Antibody design against a bacterial N-(5'-phosphoribosyl)anthranilate isomerase

An arginine flanked by a glutamate and a proline marked this site on N-(5'-phosphoribosyl)anthranilate isomerase, a bacterial enzyme of tryptophan synthesis. Its loop led into a helix bearing leucines. All structures were computed, and the effect of each change was inferred from those predictions, not measured.

Target sequence: MVQVKICGITRMADAEKAVELGANALGFIFAKSPRRITPEKAKEITQRISPFVKTVGVFVNEASSTIKEIVHFCGLDLIQLHGNETVSDCAELGARVIKAFRVKGEETLSRIAPYKGHVRAILLDTYQKGVDGGTGKTFDWRLACQAKACGIPMVLSGGLNPGNVQEALNKVTPSAIDISSGVEERPGIKDHELIRLFMGKVRDFAGPSK

Starting antibody Fv: VH: DVQLQESGPSLVKPSQTLSLTCSVTGDSVENMDGSWIRKFPGNRLEYMGFVYYDGYVIYNPSLKSRISITRDTSKNQYYLDLNSVTTEDTATYYCANFLNGYWGQGTLVTVSA VL: DIVLTQSPATLSVTPGNSVSLSCRASQSVDIRLHWYQQKSHESPRLLIKYTFLRLSGIPSRFSGSGSGTDFTLSINSVETEDFGMYFCQQNYQEPDTFGGGTKLEIK

Predicted starting complex, target first:
Amino acid sequence: MVQVKICGITRMADAEKAVELGANALGFIFAKSPRRITPEKAKEITQRISPFVKTVGVFVNEASSTIKEIVHFCGLDLIQLHGNETVSDCAELGARVIKAFRVKGEETLSRIAPYKGHVRAILLDTYQKGVDGGTGKTFDWRLACQAKACGIPMVLSGGLNPGNVQEALNKVTPSAIDISSGVEERPGIKDHELIRLFMGKVRDFAGPSK
Amino acid sequence: DVQLQESGPSLVKPSQTLSLTCSVTGDSVENMDGSWIRKFPGNRLEYMGFVYYDGYVIYNPSLKSRISITRDTSKNQYYLDLNSVTTEDTATYYCANFLNGYWGQGTLVTVSA
Amino acid sequence: DIVLTQSPATLSVTPGNSVSLSCRASQSVDIRLHWYQQKSHESPRLLIKYTFLRLSGIPSRFSGSGSGTDFTLSINSVETEDFGMYFCQQNYQEPDTFGGGTKLEIK
Repeated sequence: MVQVKICGITRMADAEKAVELGANALGFIFAKSPRRITPEKAKEITQRISPFVKTVGVFVNEASSTIKEIVHFCGLDLIQLHGNETVSDCAELGARVIKAFRVKGEETLSRIAPYKGHVRAILLDTYQKGVDGGTGKTFDWRLACQAKACGIPMVLSGGLNPGNVQEALNKVTPSAIDISSGVEERPGIKDHELIRLFMGKVRDFAGPSK
Repeated sequence: DVQLQESGPSLVKPSQTLSLTCSVTGDSVENMDGSWIRKFPGNRLEYMGFVYYDGYVIYNPSLKSRISITRDTSKNQYYLDLNSVTTEDTATYYCANFLNGYWGQGTLVTVSA
Repeated sequence: DIVLTQSPATLSVTPGNSVSLSCRASQSVDIRLHWYQQKSHESPRLLIKYTFLRLSGIPSRFSGSGSGTDFTLSINSVETEDFGMYFCQQNYQEPDTFGGGTKLEIK
């Protein structure tokens, strides 16, 4: 079964429901976003949820020292860098880094290979001009398939929802998926029935054809 | 269970501000989200705005210049102010947490000289 | 703004028969289409959210289907309590919008 990260957690009730319904990881956004959470509120959540669920801090072009302080304060397991962070920026933060790329087209793919050996995984998200993620739109998943050739573990993100996730799993066969707006009533508010539906679609997926 | 109840004047004169209160029981406004919707004569529904559990507000752009939505967490209430009303603002006003299925009873507000 | 067009405007049905109500969006709203019932002098009542998720307490004779731009609310074996107005609503793109409604009335 593919691993699932639910991102943009802003309140305890949403975190608890996501864990109850089988999410493998929760994402907390510390950058400008309608889904932003304070380090204090994130810490309250991370201290109370199951220790077997990974906690991921999401940052956009943030200083390494600030990232390290927030990670330590909240007790975060992983760091997701969702801006223009370089290979050197990733290497400085160590082995817990997921580097996200907003896929515009094939030109985005050429920028991935140098990150091999310097990140734990890459995350592929949809590009939309002037927006830093969470658009609800998908990108051409053939590009995600091409990105697998880089040999870096890949998290598929960008516009996933209960209606399209099984197609995405069939076409891309990622080791993990990431969802945010696709299970929200509004930005920053998870709809618990959408989470239930999404997790059910993932669980019922029979796997791709050989 | 969550219950919502609208209150305020039933008659407002043109050019004045329409002010309504939504009283919430069964949960804290800090744990839920709120919205205001109105129904015009002729059965047309219009979404007016949305207030997040943390107090952030999104307005329908068509009303943005004259609408204000606020809350008081200590009183567990939402508020609607609509400035510079005209007879075209005559409608039944609802407060709701509408994708969780909780709606107030609605209050008819008539704008008339 | 996303325009939701409901048809027919009025639907007459004999209790016990089944009906389908249509909602068409001016652009894709994915699955973010919701259905409400409103009887005279009552508040709107959410029946189905996200196209097909029936709320607790809503009779199983109500079901929803569709995606993208074309959506249907189906009522299997209409009962006398089902007569009233039905509205669709989208929350895919701000501002949220409602359809103009379908009146379900006794034939």

Numbering is sequential along each chain. Antibody residues are labelled heavy or light, and all others belong to the target.

At the start, the target's Arg186 formed salt bridges with light Glu94 and light Asp96, while heavy-chain aromatics surrounded Ile189. The light chain also covered Asp191 and the adjoining helix. This Fv served as the first working design.

Trial 1 changed light arginine 32 to asparagine and light aspartate 96 to tryptophan. Predicted affinity fell sharply, and no reliable pose emerged. Light Arg32 had hydrogen-bonded to the backbone of Ser181 and Glu184, and light Asp96 had paired with Arg186. Asparagine's shorter reach or the missing negative charge could each have been responsible.

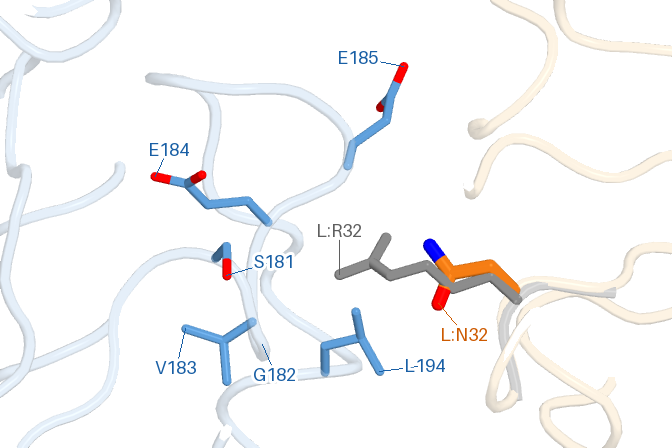
Light arginine 32 (gray) to asparagine (orange), overlaid on the earlier pose near the target's Ser181 and Glu184 (blue). In every panel, a dashed line is a polar contact in that particular model; the discussion ignores those that don't recur across predictions.

Trial 2 changed light aspartate 30 and light arginine 32 both to asparagine, which was predicted to diminish binding greatly. Again the pose was uncertain. Light Asp30 had only grazed Asn161, so suspicion fell on the shared loss of light Arg32, though that change was never tested alone.

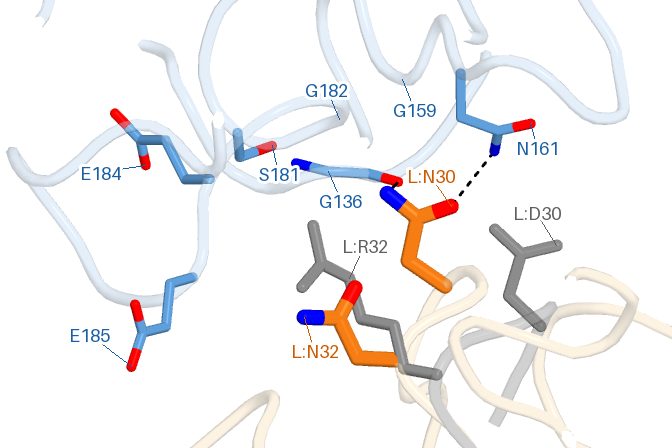
Light aspartate 30 and arginine 32 to asparagine, with Asn161, Ser181 and Glu184.

In trial 3, heavy phenylalanine 50 to leucine and light asparagine 91 to aspartate had a strongly negative predicted effect. The model could not place the antibody confidently. The ring had lain against Arg186 and Ile189, and light Asn91 had hydrogen-bonded to the backbone of Glu185. Leucine offers less flat surface, and aspartate cannot ordinarily donate a hydrogen bond.

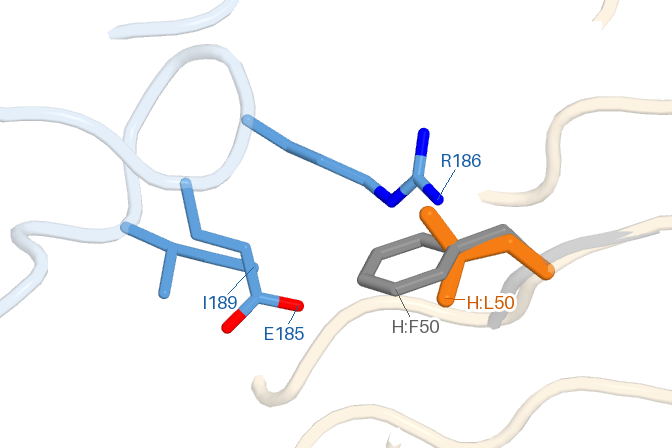
Heavy phenylalanine 50 to leucine, overlaid on the earlier pose beside Arg186 and Ile189.

Trial 4 changed heavy tyrosine 53 to phenylalanine and light aspartate 30 to glutamate, and predicted affinity rose. The heavy-chain ring gave up hydrogen bonds to Thr10 and packing on Ile189 but stayed against Arg11. Light Glu30 still only brushed Asn161. These contacts did not explain the gain, though they suggested the hydroxyl was dispensable. Both changes entered the working design.

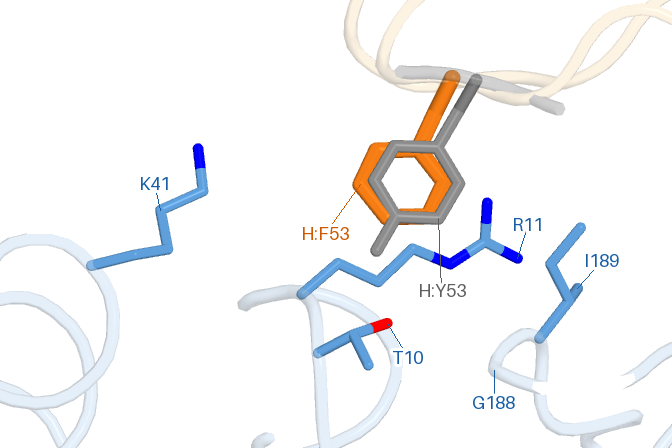
Heavy tyrosine 53 to phenylalanine, with Thr10, Arg11 and Ile189.

Trial 5 changed heavy phenylalanine 98 and heavy leucine 99 both to tyrosine, and was expected to hurt considerably. Heavy position 98 remained marginal to Arg186. Heavy Leu99 had packed against Glu185, which its replacement scarcely reached, and light Lys49 lost contact with Glu193. The bulkier side chains may have disturbed the fit.

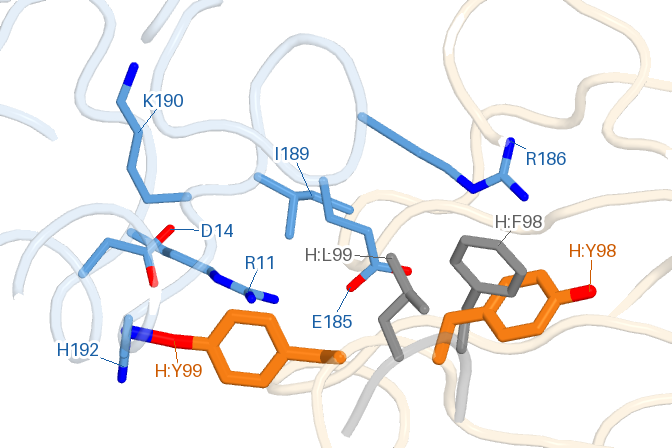
Heavy phenylalanine 98 and leucine 99 to tyrosine near Glu185 and Arg186, with the old binder overlaid on the new pose.

For trial 6, heavy phenylalanine 98 to aspartate with light phenylalanine 52 to valine, the predicted effect was positive. Heavy Asp98 sat near the like charge of Glu185, and light Val52 gave up the ring's packing on Leu197, neither an obvious benefit. However, heavy Tyr47 gained a hydrogen bond to Arg186, perhaps reflecting better seating of the target loop. Both changes were kept.

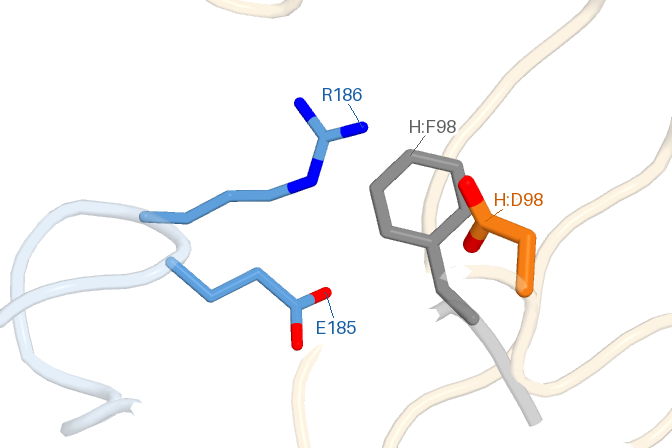
Heavy phenylalanine 98 to aspartate, with Glu185 and Arg186.

Trial 7 changed heavy tyrosine 52 to leucine and light tyrosine 50 to alanine. It was expected to reduce affinity severely and gave no dependable pose. Heavy Tyr52 had hydrogen-bonded to the Pro187 backbone and packed on Ile189. Light Tyr50 had hydrogen-bonded to Asp191 and rested against it and Leu194. Neither replacement could supply a hydroxyl or a ring.

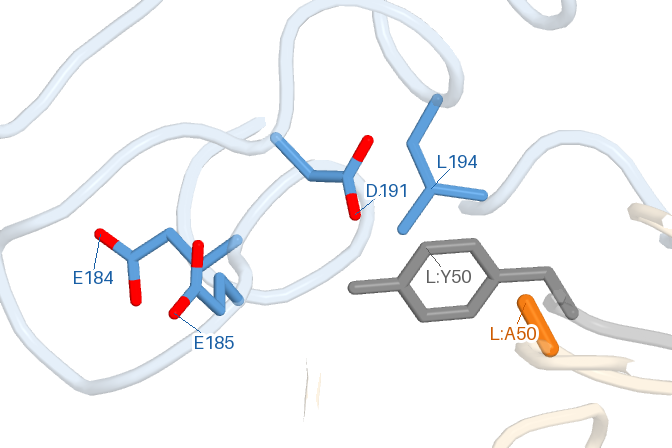
Light tyrosine 50 to alanine, with Asp191 and Leu194.

With heavy phenylalanine 53 to leucine and light aspartate 96 to tyrosine in trial 8, predicted affinity dropped steeply. The complex was left unresolved. In the current working design, heavy Phe53 packed on Thr10 and Ile189, while light Asp96 paired with Arg186. As in trial 1, an aromatic had replaced that acid, suggesting its charge mattered.

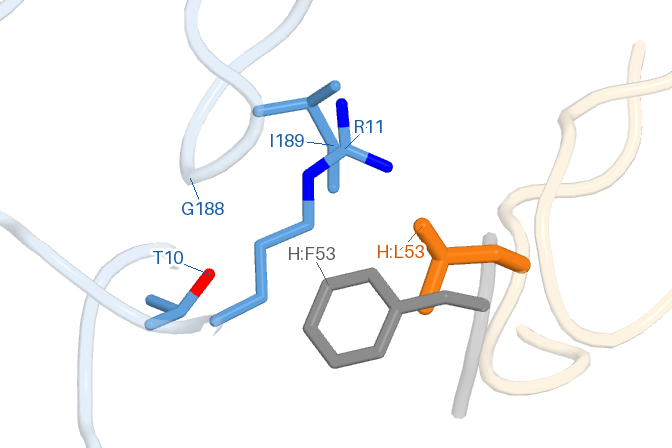
Heavy phenylalanine 53 to leucine, with Thr10, Arg11 and Ile189.

Trial 9, heavy phenylalanine 50 to valine and light tyrosine 50 to valine, was predicted to diminish binding drastically. No convincing pose formed. Valine was probably too short to cover Arg186 and Ile189 from the heavy chain, or Asp191 and Leu194 from the light.

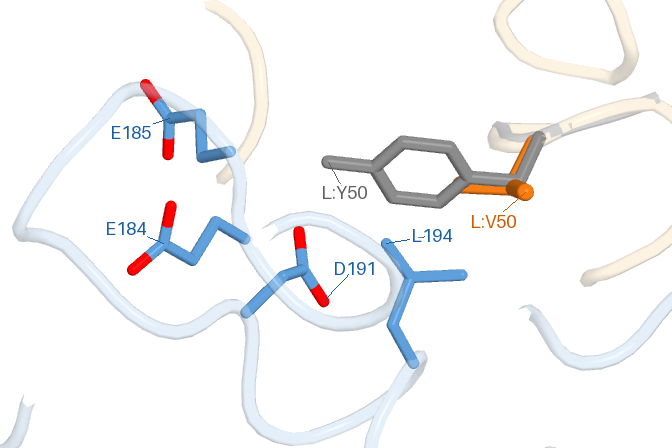
Light tyrosine 50 to valine, overlaid on the earlier pose near Asp191 and Leu194.

Trial 10 combined heavy phenylalanine 53 to leucine with light leucine 53 to phenylalanine, for a large negative predicted effect. The antibody's placement became uncertain. Light Leu53 had fitted against Glu193 and Leu197, where a ring may have been too bulky. The loss of heavy Phe53, shared with trial 8, was also a plausible cause.

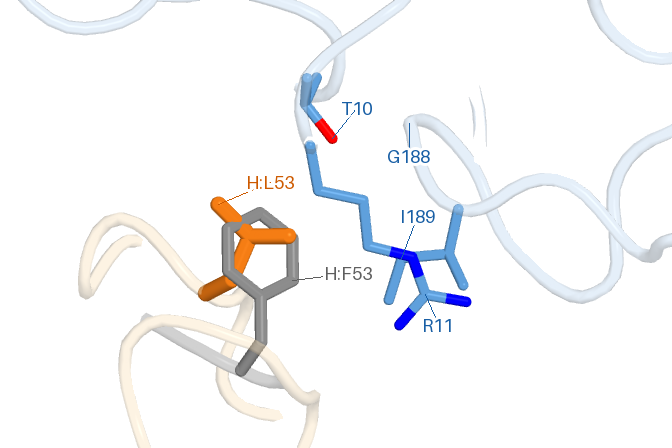
Heavy phenylalanine 53 to leucine beside Thr10 and Ile189.

In trial 11, heavy leucine 99 and light tyrosine 50 both became arginine, which was expected to hurt badly. The model settled on no clear arrangement. Although the old residues had touched Glu185 and Asp191 respectively, opposite charges apparently could not make up for their packing and the tyrosine's hydrogen bond.

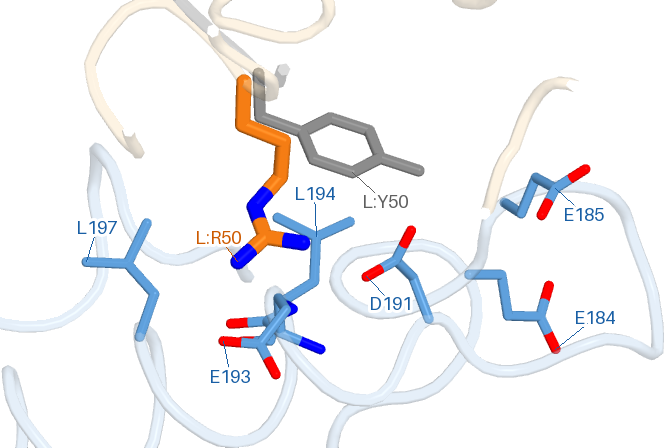
Light tyrosine 50 to arginine, overlaid on the earlier pose near Asp191 and Leu194.

Trial 12 changed heavy aspartate 33 to phenylalanine and light tyrosine 50 to tryptophan, and predicted affinity fell a long way. Heavy Phe33 removed a like-charge pairing with Glu185 and packed on Glu185, Arg186 and Ile189. Light Trp50 kept the tyrosine's contacts and added Glu184 and Glu185. Yet heavy Phe50 lost Ile189 and heavy Phe53 lost Thr10, so the added bulk may have displaced better-fitting neighbors.

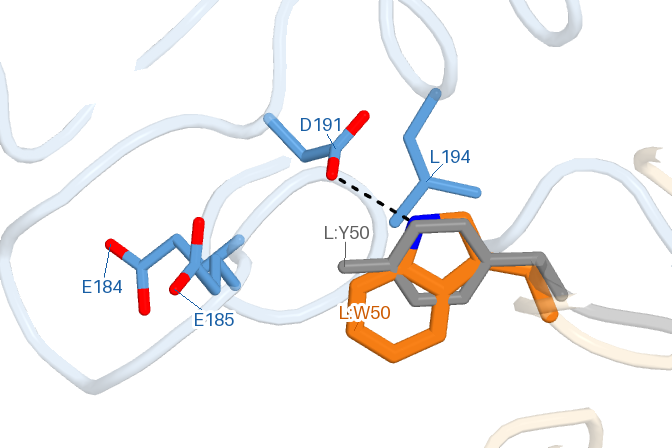
Light tyrosine 50 to tryptophan, with Glu184, Glu185, Asp191 and Leu194.

Trial 13 returned heavy phenylalanine 53 to tyrosine and changed light lysine 49 to asparagine. The predicted effect was strongly negative, with no trustworthy pose. Light Lys49 had formed a salt bridge with Asp191 and lain against Glu193. Since heavy Tyr53 had supported a pose in the starting design, losing the lysine seemed the likelier cause.

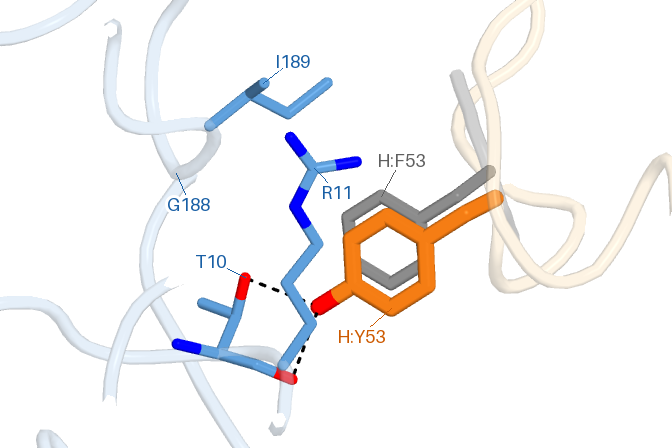
Heavy phenylalanine 53 to tyrosine, with Thr10, Arg11 and Ile189.

Trial 14, heavy methionine 32 to threonine with light leucine 53 to isoleucine, was expected to enhance affinity. Heavy Thr32 lost the methionine's faint contact with Arg11, while light Ile53 still packed on Glu193 and Leu197. Heavy Phe53 left Thr10, and heavy Asp33 no longer sat close to Glu185, possibly easing repulsion. The working design took both changes.

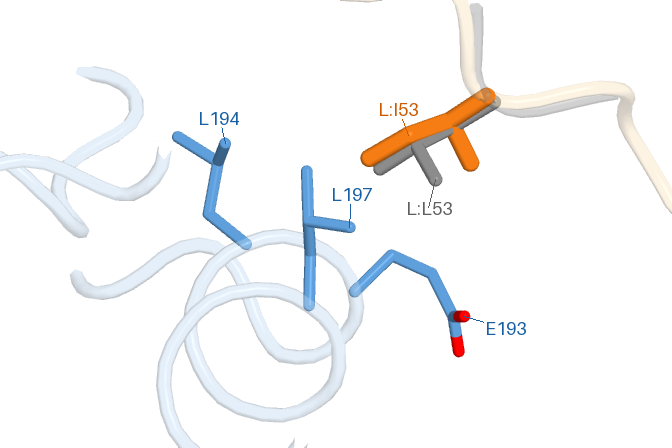
Light leucine 53 to isoleucine, with Glu193, Leu194 and Leu197.

Trial 15 changed heavy asparagine 100 to arginine and light arginine 32 to lysine, and was predicted to diminish binding. Heavy Asn100 had skimmed Glu185, whereas the arginine found no steady partner. Light Lys32 preserved the backbone hydrogen bonds to Ser181 and Glu184. Light Glu30 gained a hydrogen bond to Asn161, but heavy Phe53 lost Ile189, which may have mattered more.

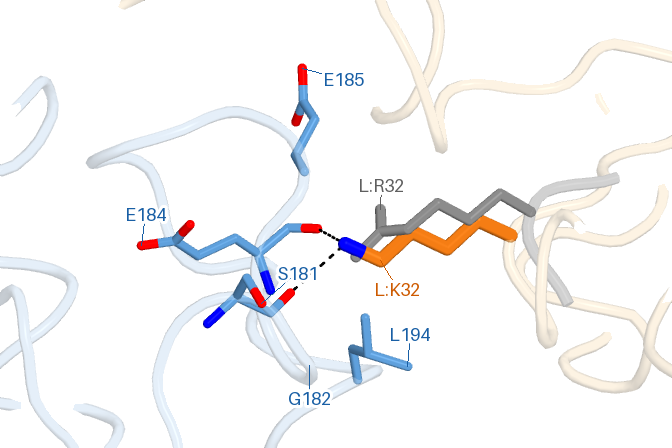
Light arginine 32 to lysine, with Ser181 and Glu184.

In trial 16, heavy aspartate 33 to tyrosine and heavy asparagine 100 to arginine were expected to reduce affinity. Heavy Tyr33 traded a salt bridge with Arg11 for a hydrogen bond to Glu185 and wider packing. Heavy Arg100 paired with Glu185 but approached the like charge of Arg11. As in trial 12, heavy Phe50 lost Ile189, suggesting that a ring at heavy position 33 competed for that surface.

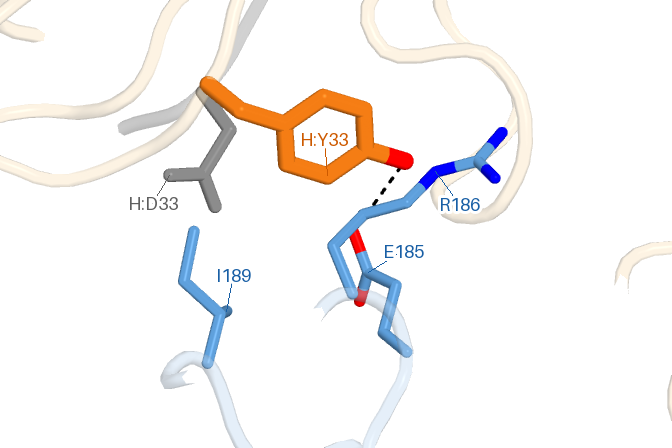
Heavy aspartate 33 to tyrosine near Glu185, Arg186 and Ile189, with the old binder overlaid on the new pose.

The best design came from trial 14. It carried heavy Thr32, Phe53 and Asp98 with light Glu30, Val52 and Ile53. Its predicted affinity was far above that of the start, although the modelled interface was only moderately confident.

Final antibody Fv: VH: DVQLQESGPSLVKPSQTLSLTCSVTGDSVENTDGSWIRKFPGNRLEYMGFVYFDGYVIYNPSLKSRISITRDTSKNQYYLDLNSVTTEDTATYYCANDLNGYWGQGTLVTVSA VL: DIVLTQSPATLSVTPGNSVSLSCRASQSVEIRLHWYQQKSHESPRLLIKYTVIRLSGIPSRFSGSGSGTDFTLSINSVETEDFGMYFCQQNYQEPDTFGGGTKLEIK

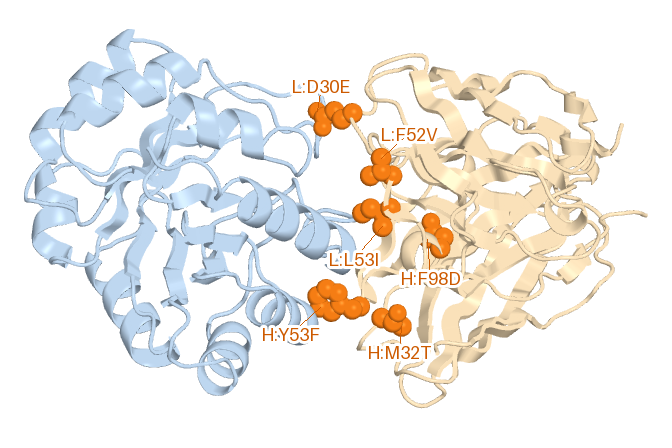
The final complex, with the target pale blue, the binder pale orange and side chains that differ from the start as orange spheres.

Because changes came in pairs, the preferences at individual positions remained inferences. Around Arg186, the predictions favored an acid at light 96, a hydroxyl at heavy 47 and a ring at heavy 50. They favored covering Ile189 with heavy Phe50, Tyr52 and Phe53, beside a small acid at heavy 33 for Arg11. The loop backbone suited hydrogen bonds from light Arg32, light Asn91 and heavy Tyr52, while Glu185 suited packing by heavy Leu99. Asp191 was best served by light Lys49 and Tyr50, and the helix by a branched aliphatic residue at light 53. The predictions disfavored shrinking the central aromatics, removing the charged partners of Arg186 and Asp191, and adding bulky rings or arginines around Glu185, even when those made new contacts.